Client: The target is a protease inhibitor I42 family protein from Desulfovibrionaceae, possibly just one domain of it.

Target sequence: MLFCNGCGMFGLGGPGDVVEQLGYGDKSARVTLEPGETLRLVVRDPGDGGYVFSGTVFDPKVLDLIKVYDEDPETAMLGDFGARHFIFRALRGGETDVVIKIERPGQTPEEYQRQPVTVE

Starting nanobody, numbered sequentially: QVQLQESGGGLVQPGGSLRLSCAASGTILSESNTGWYRQAPGKERELVASIFSNGLPAYAESVEGRFTISRDNVKNTLYLQMNSLKPEDTAMYYCRDTDTNSWGQGTQVTVSS

Predicted complex (target, then binder):
Amino acid sequence: MLFCNGCGMFGLGGPGDVVEQLGYGDKSARVTLEPGETLRLVVRDPGDGGYVFSGTVFDPKVLDLIKVYDEDPETAMLGDFGARHFIFRALRGGETDVVIKIERPGQTPEEYQRQPVTVE
Amino acid sequence: QVQLQESGGGLVQPGGSLRLSCAASGTILSESNTGWYRQAPGKERELVASIFSNGLPAYAESVEGRFTISRDNVKNTLYLQMNSLKPEDTAMYYCRDTDTNSWGQGTQVTVSS
């Protein structure tokens, strides 16, 4: 195992570097990675309303999703239901969007967040 | 010793459906990160779908909306429901326990008119 959970909250370049991206709303800035770099995508829990995370979609030739873990909500933040962390490793040059899906149980999943990623 | 046994492959026409099963022993799937991979002739083995121990699935964009991964913790079995199959889905499909790096022997899926 070459990576540890929580290694680096920010980082650009170099082996083992972690690039943190906080994504909300309808758009996130493009992230550029080099092969071998790690992206930690932090996605806020969709909160109340009955939605749950339902899946993640990406091009596995470009990125490898190596770990997913949850962060508990902070009690001082109104509306904070925590976050989910998605740890990707960049594999080879290319582009992909990472799409985070949510659903209400029994309903069609829908796009919650889209993170464009370039590996070069 | 971890053992993974795939089943459910076969020949199907475009637009058809198949459900793959992977029975596991020697590992507890609900405590592992597991998934389905495929390899077509002349191609690299590629991820199709995975499911983490917490139950969160991930999908290759090429199968999104058509395939669904699931796990039965009582039967210790991993499933892949494959709908709207295309000739491009033709491949040998493998079950994998990522935590132990264990692979099944594979089950062939052929989508052909």
């Amino acid at each position: 195992m070459l990576f540890c959970n929580g290694c680096g909250m920010f980082g650009l370049g170099g082996p083992g570097d972690v690039v943190e991206q906080l994504g909300y709303g309808d758009k996130s800035a493009r992230v550029t990675l080099e092969p071998g770099e790690t992206l930690r995508l932090v996605v806020r829990d969709p909160g109340d309303g009955g939605y749950v995370f339902s899946g993640t979609v990406f091009d596995p030739k470009v990125l490898d999703l190596i770990k997913v873990y949850d962060e508990d909500p902070e009690t001082a933040m109104l509306g904070d239901f925590g976050a989910r962390h998605f740890i990707f490793r960049a594999l080879r040059g290319g582009e992909t969007d990472v799409v985070i899906k949510i659903e209400r149980p029994g309903q069609t999943p829908e796009e919650y967040q889209r993170q464009p990623v370039t590996v070069e | 010793q971890v053992q993974l046994q795939e089943s459910g492959g076969g020949l199907v026409q475009p637009g058809g459906s198949l459900r793959l099963s992977c029975a596991a022993s020697g590992t507890i799937l609900s405590e592992s990160n597991t998934g389905w991979y495929r390899q077509a002739p002349g191609k690299e083995r590629e991820l199709v779908a995975s499911i983490f121990s917490n139950g969160l699935p991930a999908y290759a964009e090429s199968v999104e909306g058509r395939f669904t991964i699931s796990r039965d913790n009582v039967k210790n079995t991993l499933y892949l429901q494959m709908n709207s199959l295309k000739p491009e889905d033709t491949a040998m499909y493998y079950c994998r326990d990522t935590d132990t790096n264990s692979w099944g022997q594979g089950t062939q899926v052929t989508v052909s008119s």

Consultant: All structures and outcomes here are computed predictions, with no binding measured.

Client: Would you expect L56F, P57T and A58S together to help the starting nanobody engage the target?

Consultant: No, they should hinder engagement greatly. Originally, these CDR2 residues lie along the target's strands: L56 against F53, V68 and F86, P57 against S54 and G55, and A58 against F58. The variant has no reliable placement, and the blame cannot be divided. The start remains the reference, the best design so far.

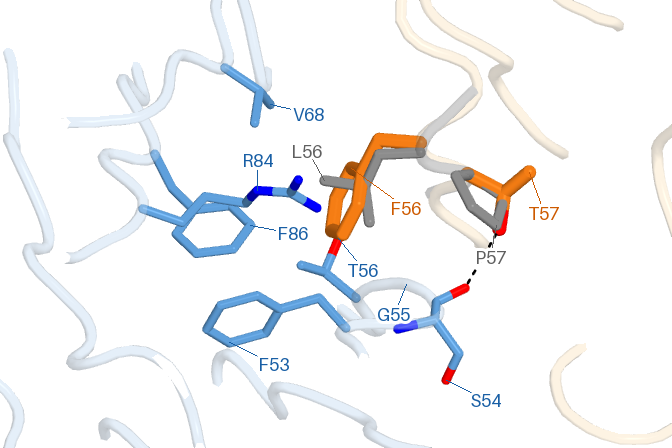
L56F and P57T near target F53, G55 and V68, with old side chains gray, new ones orange and target residues blue. Throughout, dashed lines are the polar contacts of just the one model drawn; the description keeps to bonds found in a majority of the models.

Client: After N54D, L56I and A58S, does the binder attach better?

Consultant: No, it is predicted to attach far less well. Binder N54 only grazes target V68 and R84 beforehand. Adding a charge there while altering the packing residues L56 and A58 leaves the binding position uncertain, with no single cause identifiable.

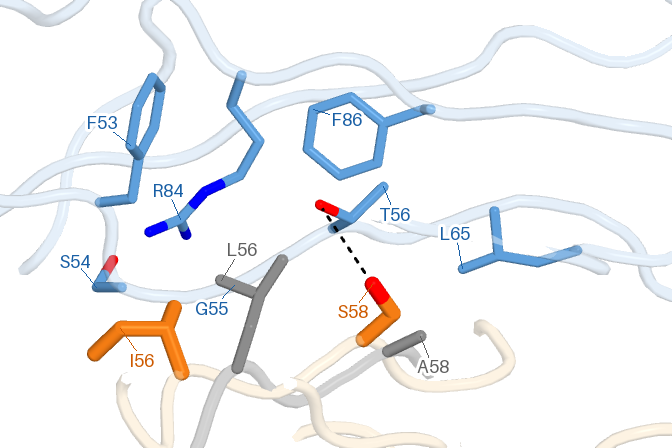
L56I and A58S near target F53, T56 and F86.

Client: If the reference acquires Y59K, which direction would binding move?

Consultant: Downward, the prediction says. Binder Y59, in CDR2, forms backbone hydrogen bonds with target T56 and F58, as paired strands do. Lysine keeps them, so the contacts leave the decline unexplained.

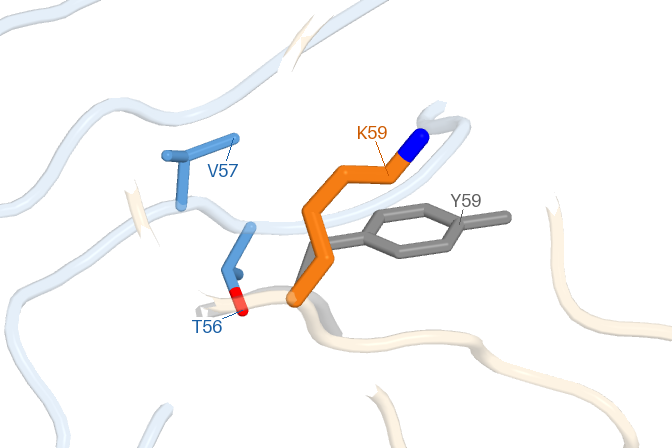
Y59K beside target T56 and V57.

Client: Would you expect L56V to help?

Consultant: Yes, it should help, and it becomes the reference. The shorter valine keeps target V68, gives up F53 and F86, and meets R84. It may fit more comfortably, though the contacts alone do not show why.

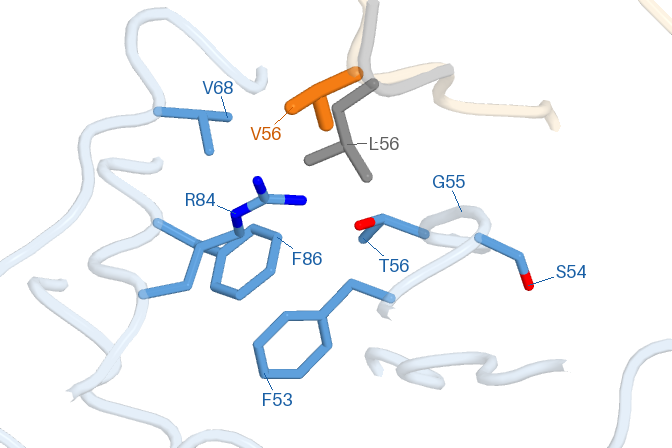
L56V among target F53, V68, R84 and F86.

Client: Is attachment better after F52L, V56K and P57Y?

Consultant: No, it is predicted to be much poorer. In the reference, F52 of CDR2 covers the target strand from L65 to V68. This round shrinks that side chain, puts a positive charge near target R84 and replaces the rigid proline. Any could matter, and no dependable arrangement emerges.

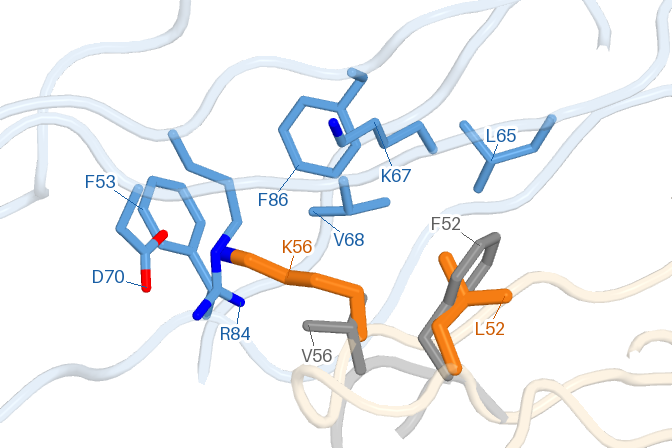
F52L and V56K laid onto the earlier design's pose, near target L65, V68 and R84.

Client: Suppose the reference gains Y59W. Where would binding go?

Consultant: Steeply downward, most likely. Tryptophan adds packing against target G55 and keeps the backbone bond to T56, but loses the one to F58. The larger ring may be hard to accommodate in this design.

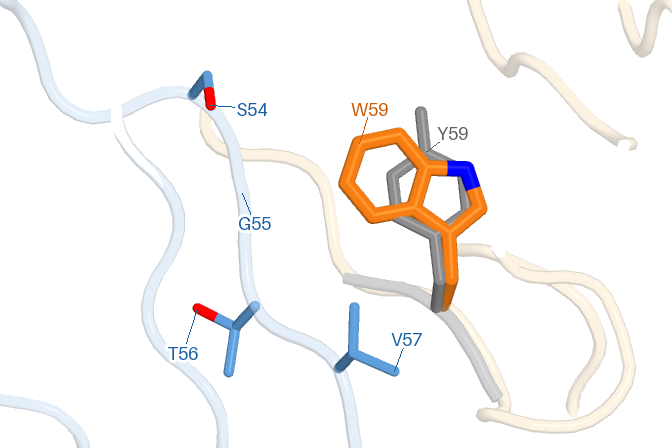
Y59W beside target G55, T56 and V57.

Client: Would Y59S help engagement?

Consultant: No, it should hinder it. Like lysine, serine preserves the backbone bonds to target T56 and F58. Tyrosine may support the strand-like shape better than either, but the contacts cannot confirm that.

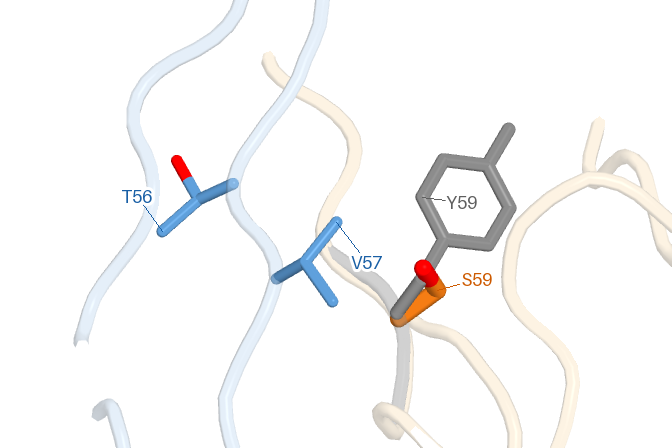
Y59S beside target T56 and V57.

Client: Does the binder attach better with F52L alone?

Consultant: No, far less well in the prediction. With the ring that rests on target L65, I66, K67 and V68 replaced, the binder has no convincing placement. A broad aromatic face probably covers this stretch better than leucine can.

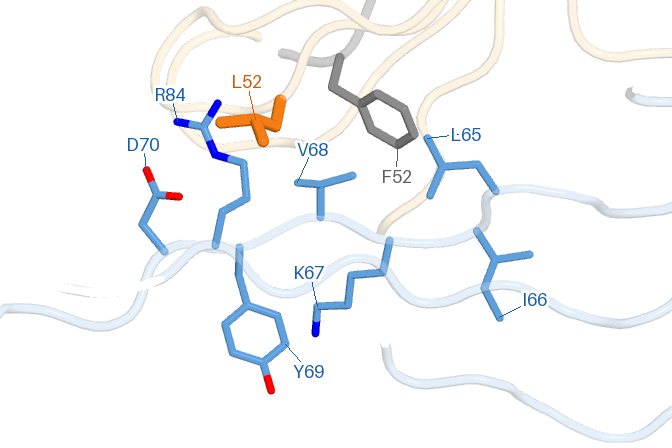
F52L by target L65, I66, K67 and V68.

Client: Which way would binding move with V56M?

Consultant: Upward, most likely, and this is the new reference. Methionine keeps target V68, leaves R84 and reaches F53, G55 and F86. Its flexible, unbranched chain plausibly molds to this largely nonpolar patch.

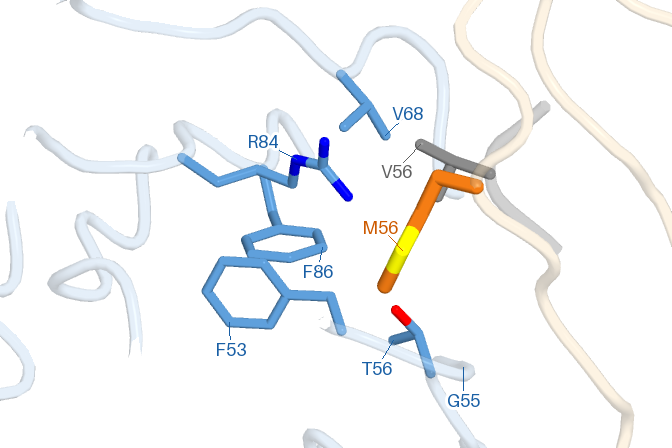
V56M among target F53, G55, V68 and F86.

Client: Would you expect F52L, N54Q and Y59W together to help?

Consultant: No, they should hinder engagement severely. The modelled position becomes unreliable, so no new contacts can be read. F52L and Y59W each did badly alone in the previous reference, leaving the effect of N54Q, near target V68 and R84, unknown.

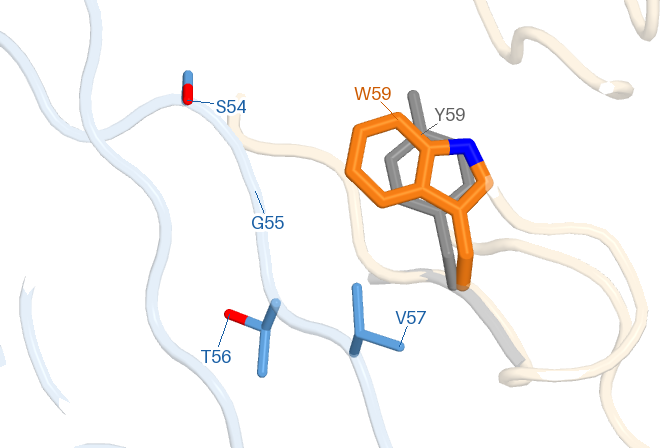
Y59W near target S54, G55, T56 and V57.

Client: With M56 in place, is attachment better after Y59W alone?

Consultant: No, it is predicted to be much worse. This time the backbone bonds to target T56 and F58 both survive, tryptophan packs against G55 and V57, and binder L47 gains target F58. These contacts do not explain the drop, a reminder that touching more need not mean fitting better.

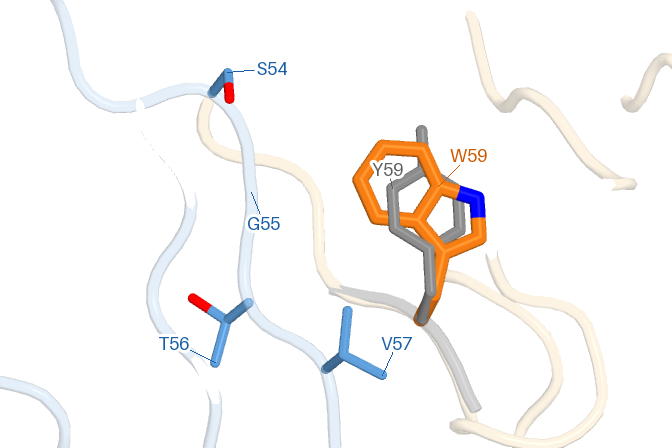
Y59W next to target G55, T56 and V57.

Client: If the reference takes N54S, where does binding head?

Consultant: Sharply downward, by prediction. Asparagine only brushes target V68 and R84, and serine makes no lasting contact. So small a change hardly explains the loss; perhaps asparagine helps shape the CDR2 turn.

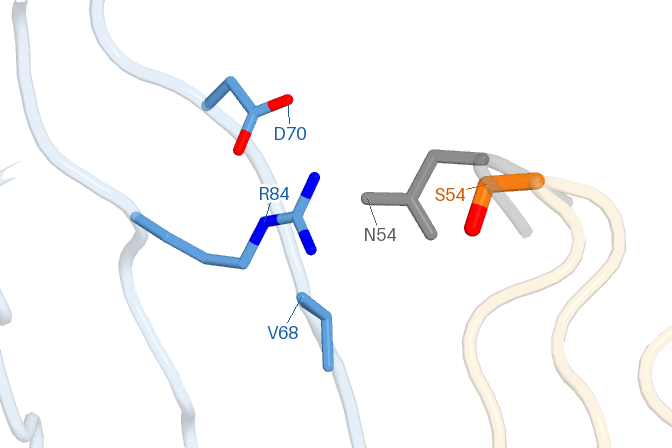
N54S near target V68, D70 and R84.

Client: Would M56H, Y59W and T98A together help engagement?

Consultant: Yes, they should, and all three enter the reference. Histidine keeps methionine's packing on target G55, V68 and F86, drops F53, and adds packing on R84 and hydrogen bonds to T56 and R84. A small polar ring seems suited to this meeting of nonpolar and polar groups.

W59 packs on target G55 and V57 with its backbone bonds intact, and binder A58 shifts from target F58 to T56. Position 98, in CDR3, has no persistent contact before or after. Since Y59W alone did badly, context appears to matter, but no substitution can be credited individually.

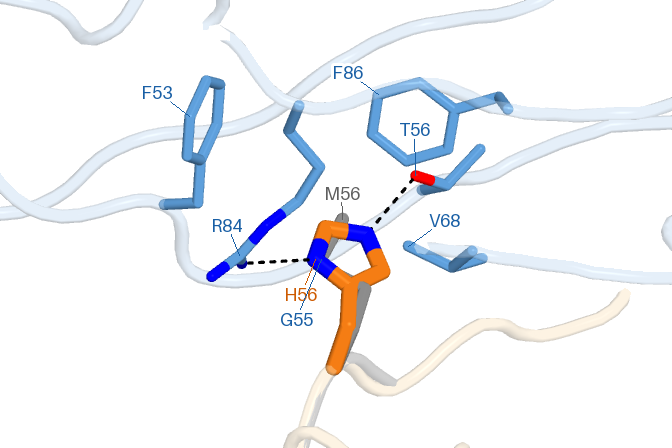
M56H among target T56, V68, R84 and F86.

Client: Does P57H make the binder attach better?

Consultant: No, it is expected to attach far less well. Histidine retains the backbone bond to target T56 but loses proline's packing on S54 and G55. Neighboring contacts shift, and binder E61 loses its packing on target V57 and hydrogen bond to T96.

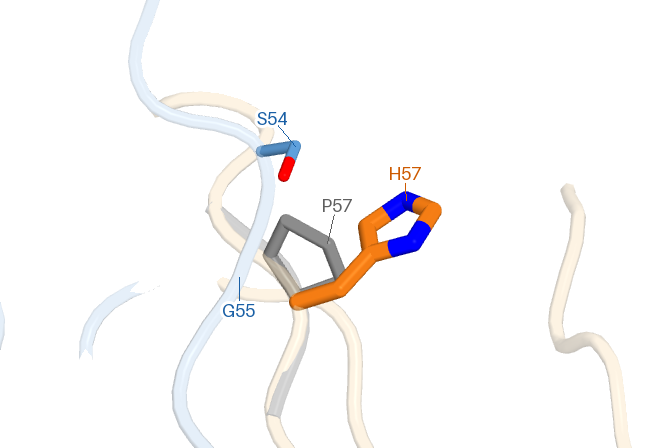
P57H beside target S54 and G55.

Client: And which direction would P57R send binding?

Consultant: Far downward, most likely. Again the backbone bond to target T56 stays, while the S54 and G55 packing and the same binder E61 contacts disappear. Proline's compact ring probably both fits this shallow surface and steadies the binder's backbone.

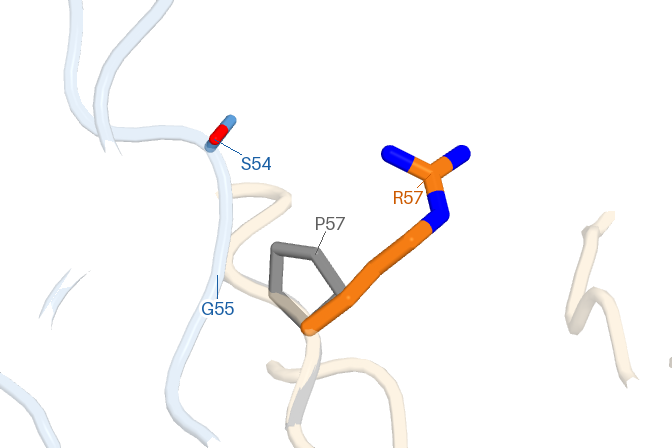
P57R beside target S54 and G55.

Client: Would you expect F52L to help the present reference?

Consultant: No, it should hinder engagement, though less drastically than before. Leucine holds target L65 and V68 but loses K67, and binder H56 stops packing on R84. Binder N33 gains a hydrogen bond to the backbone of target I66, and binder N54 packs on V68, apparently without compensating.

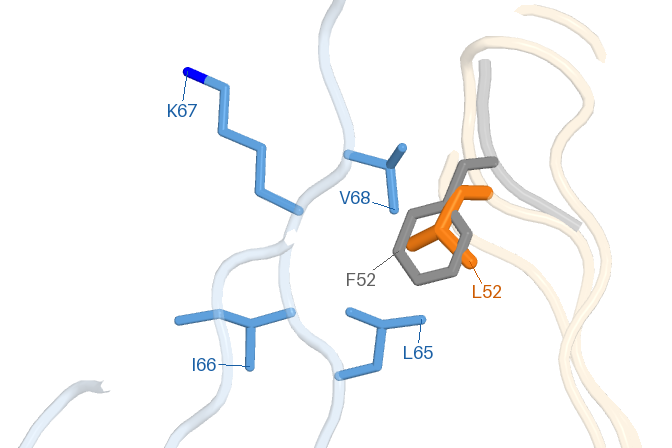
F52L along target L65, K67 and V68.

Client: Is attachment better after H56D?

Consultant: No, it is predicted to weaken. Aspartate forms a salt bridge with target R84 but gives up packing on G55, V68 and F86 and the hydrogen bond to T56. Pairing the charge seems a poor trade for covering the nonpolar patch.

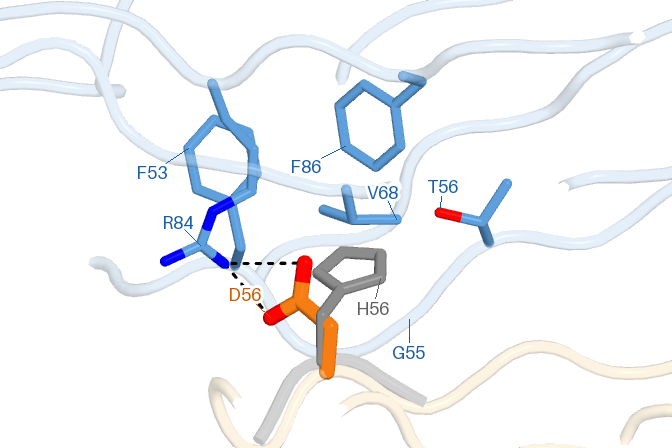
H56D near target V68, R84 and F86.

Client: If the reference acquires H56F, which way does binding move?

Consultant: Strongly downward, in the prediction. Phenylalanine packs widely, on target F53 through T56, V68 and F86, but loses histidine's hydrogen bonds to T56 and R84. Valine and methionine did well without those, so the larger, rigid ring may also fit awkwardly.

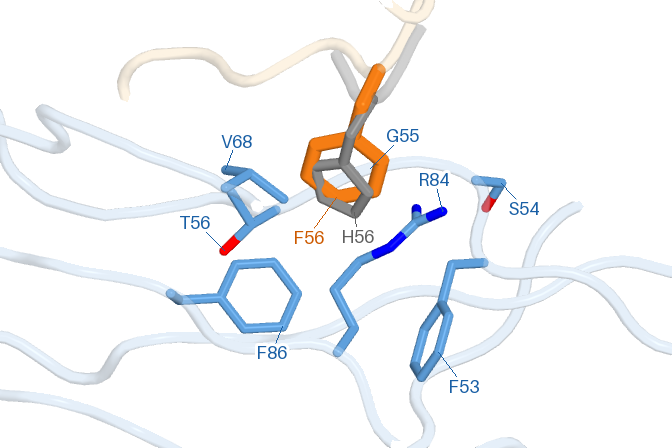
H56F among target F53, T56, V68, R84 and F86.

Client: Would N33E, F52G and P57L together help?

Consultant: No, they should hinder engagement greatly. Position 33, in CDR1, goes from skimming target I66 to packing on K67. But glycine loses F52's packing, and L57 keeps only the backbone bond to target T56. Binder L47 also loses target P60, and binder E61 loses T96. The changes at 52 and 57 are plausible causes, though neither is isolated here.

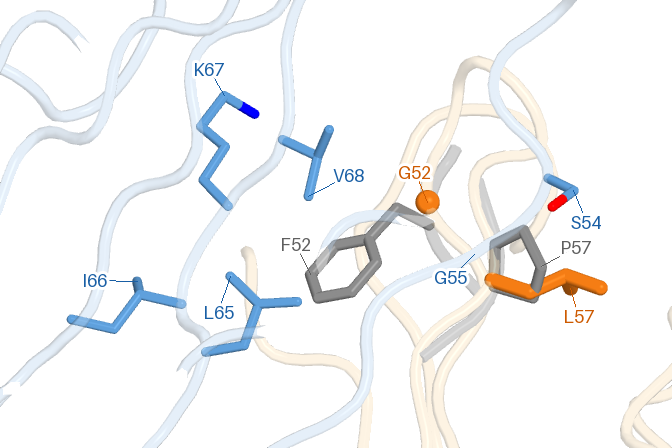
P57L and F52G near target S54, G55, L65 and V68.

Client: Which design is best overall?

Consultant: The reference from round thirteen, predicted to bind far better than the start. It carries L56H, reached through valine and methionine, plus Y59W and T98A.

Final sequence: QVQLQESGGGLVQPGGSLRLSCAASGTILSESNTGWYRQAPGKERELVASIFSNGHPAWAESVEGRFTISRDNVKNTLYLQMNSLKPEDTAMYYCRDADTNSWGQGTQVTVSS

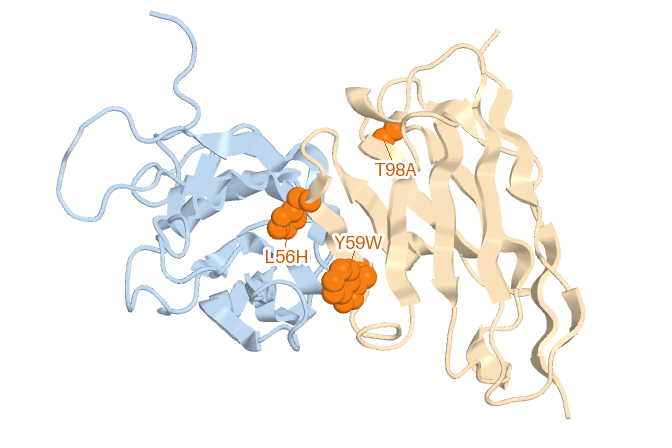
The final complex, with target pale blue, binder pale orange and side chains that differ from the start as orange spheres.

Client: What does this target want from a binder?

Consultant: The predictions favor a CDR2 that pairs along the target's strand, with backbone bonds from binder positions 57 and 59 to target T56 and F58. Around that, they favor phenylalanine at 52 over target L65, K67 and V68, proline at 57 against target S54 and G55, and asparagine at 54 despite its faint contact.

Position 56 favors a moderately sized side chain that packs on target V68: valine, methionine or, in the best combination, histidine, which also hydrogen bonds to target T56 and R84. Position 59 favors an aromatic residue, with tryptophan succeeding only alongside H56 and A98, and tyrosine preferred otherwise.

The framework completes the modelled interface, though no round varies it. Binder E44, E46 and E64 form salt bridges with target R92, K61 and K101, respectively, and binder L47 and A60 pack on target P60. Binder E61 hydrogen bonds to target F58 and T96, despite lying near the like-charged D59.

The predictions argue against shrinking F52, replacing P57, or placing serine at 54, aspartate or phenylalanine at 56, or lysine or serine at 59.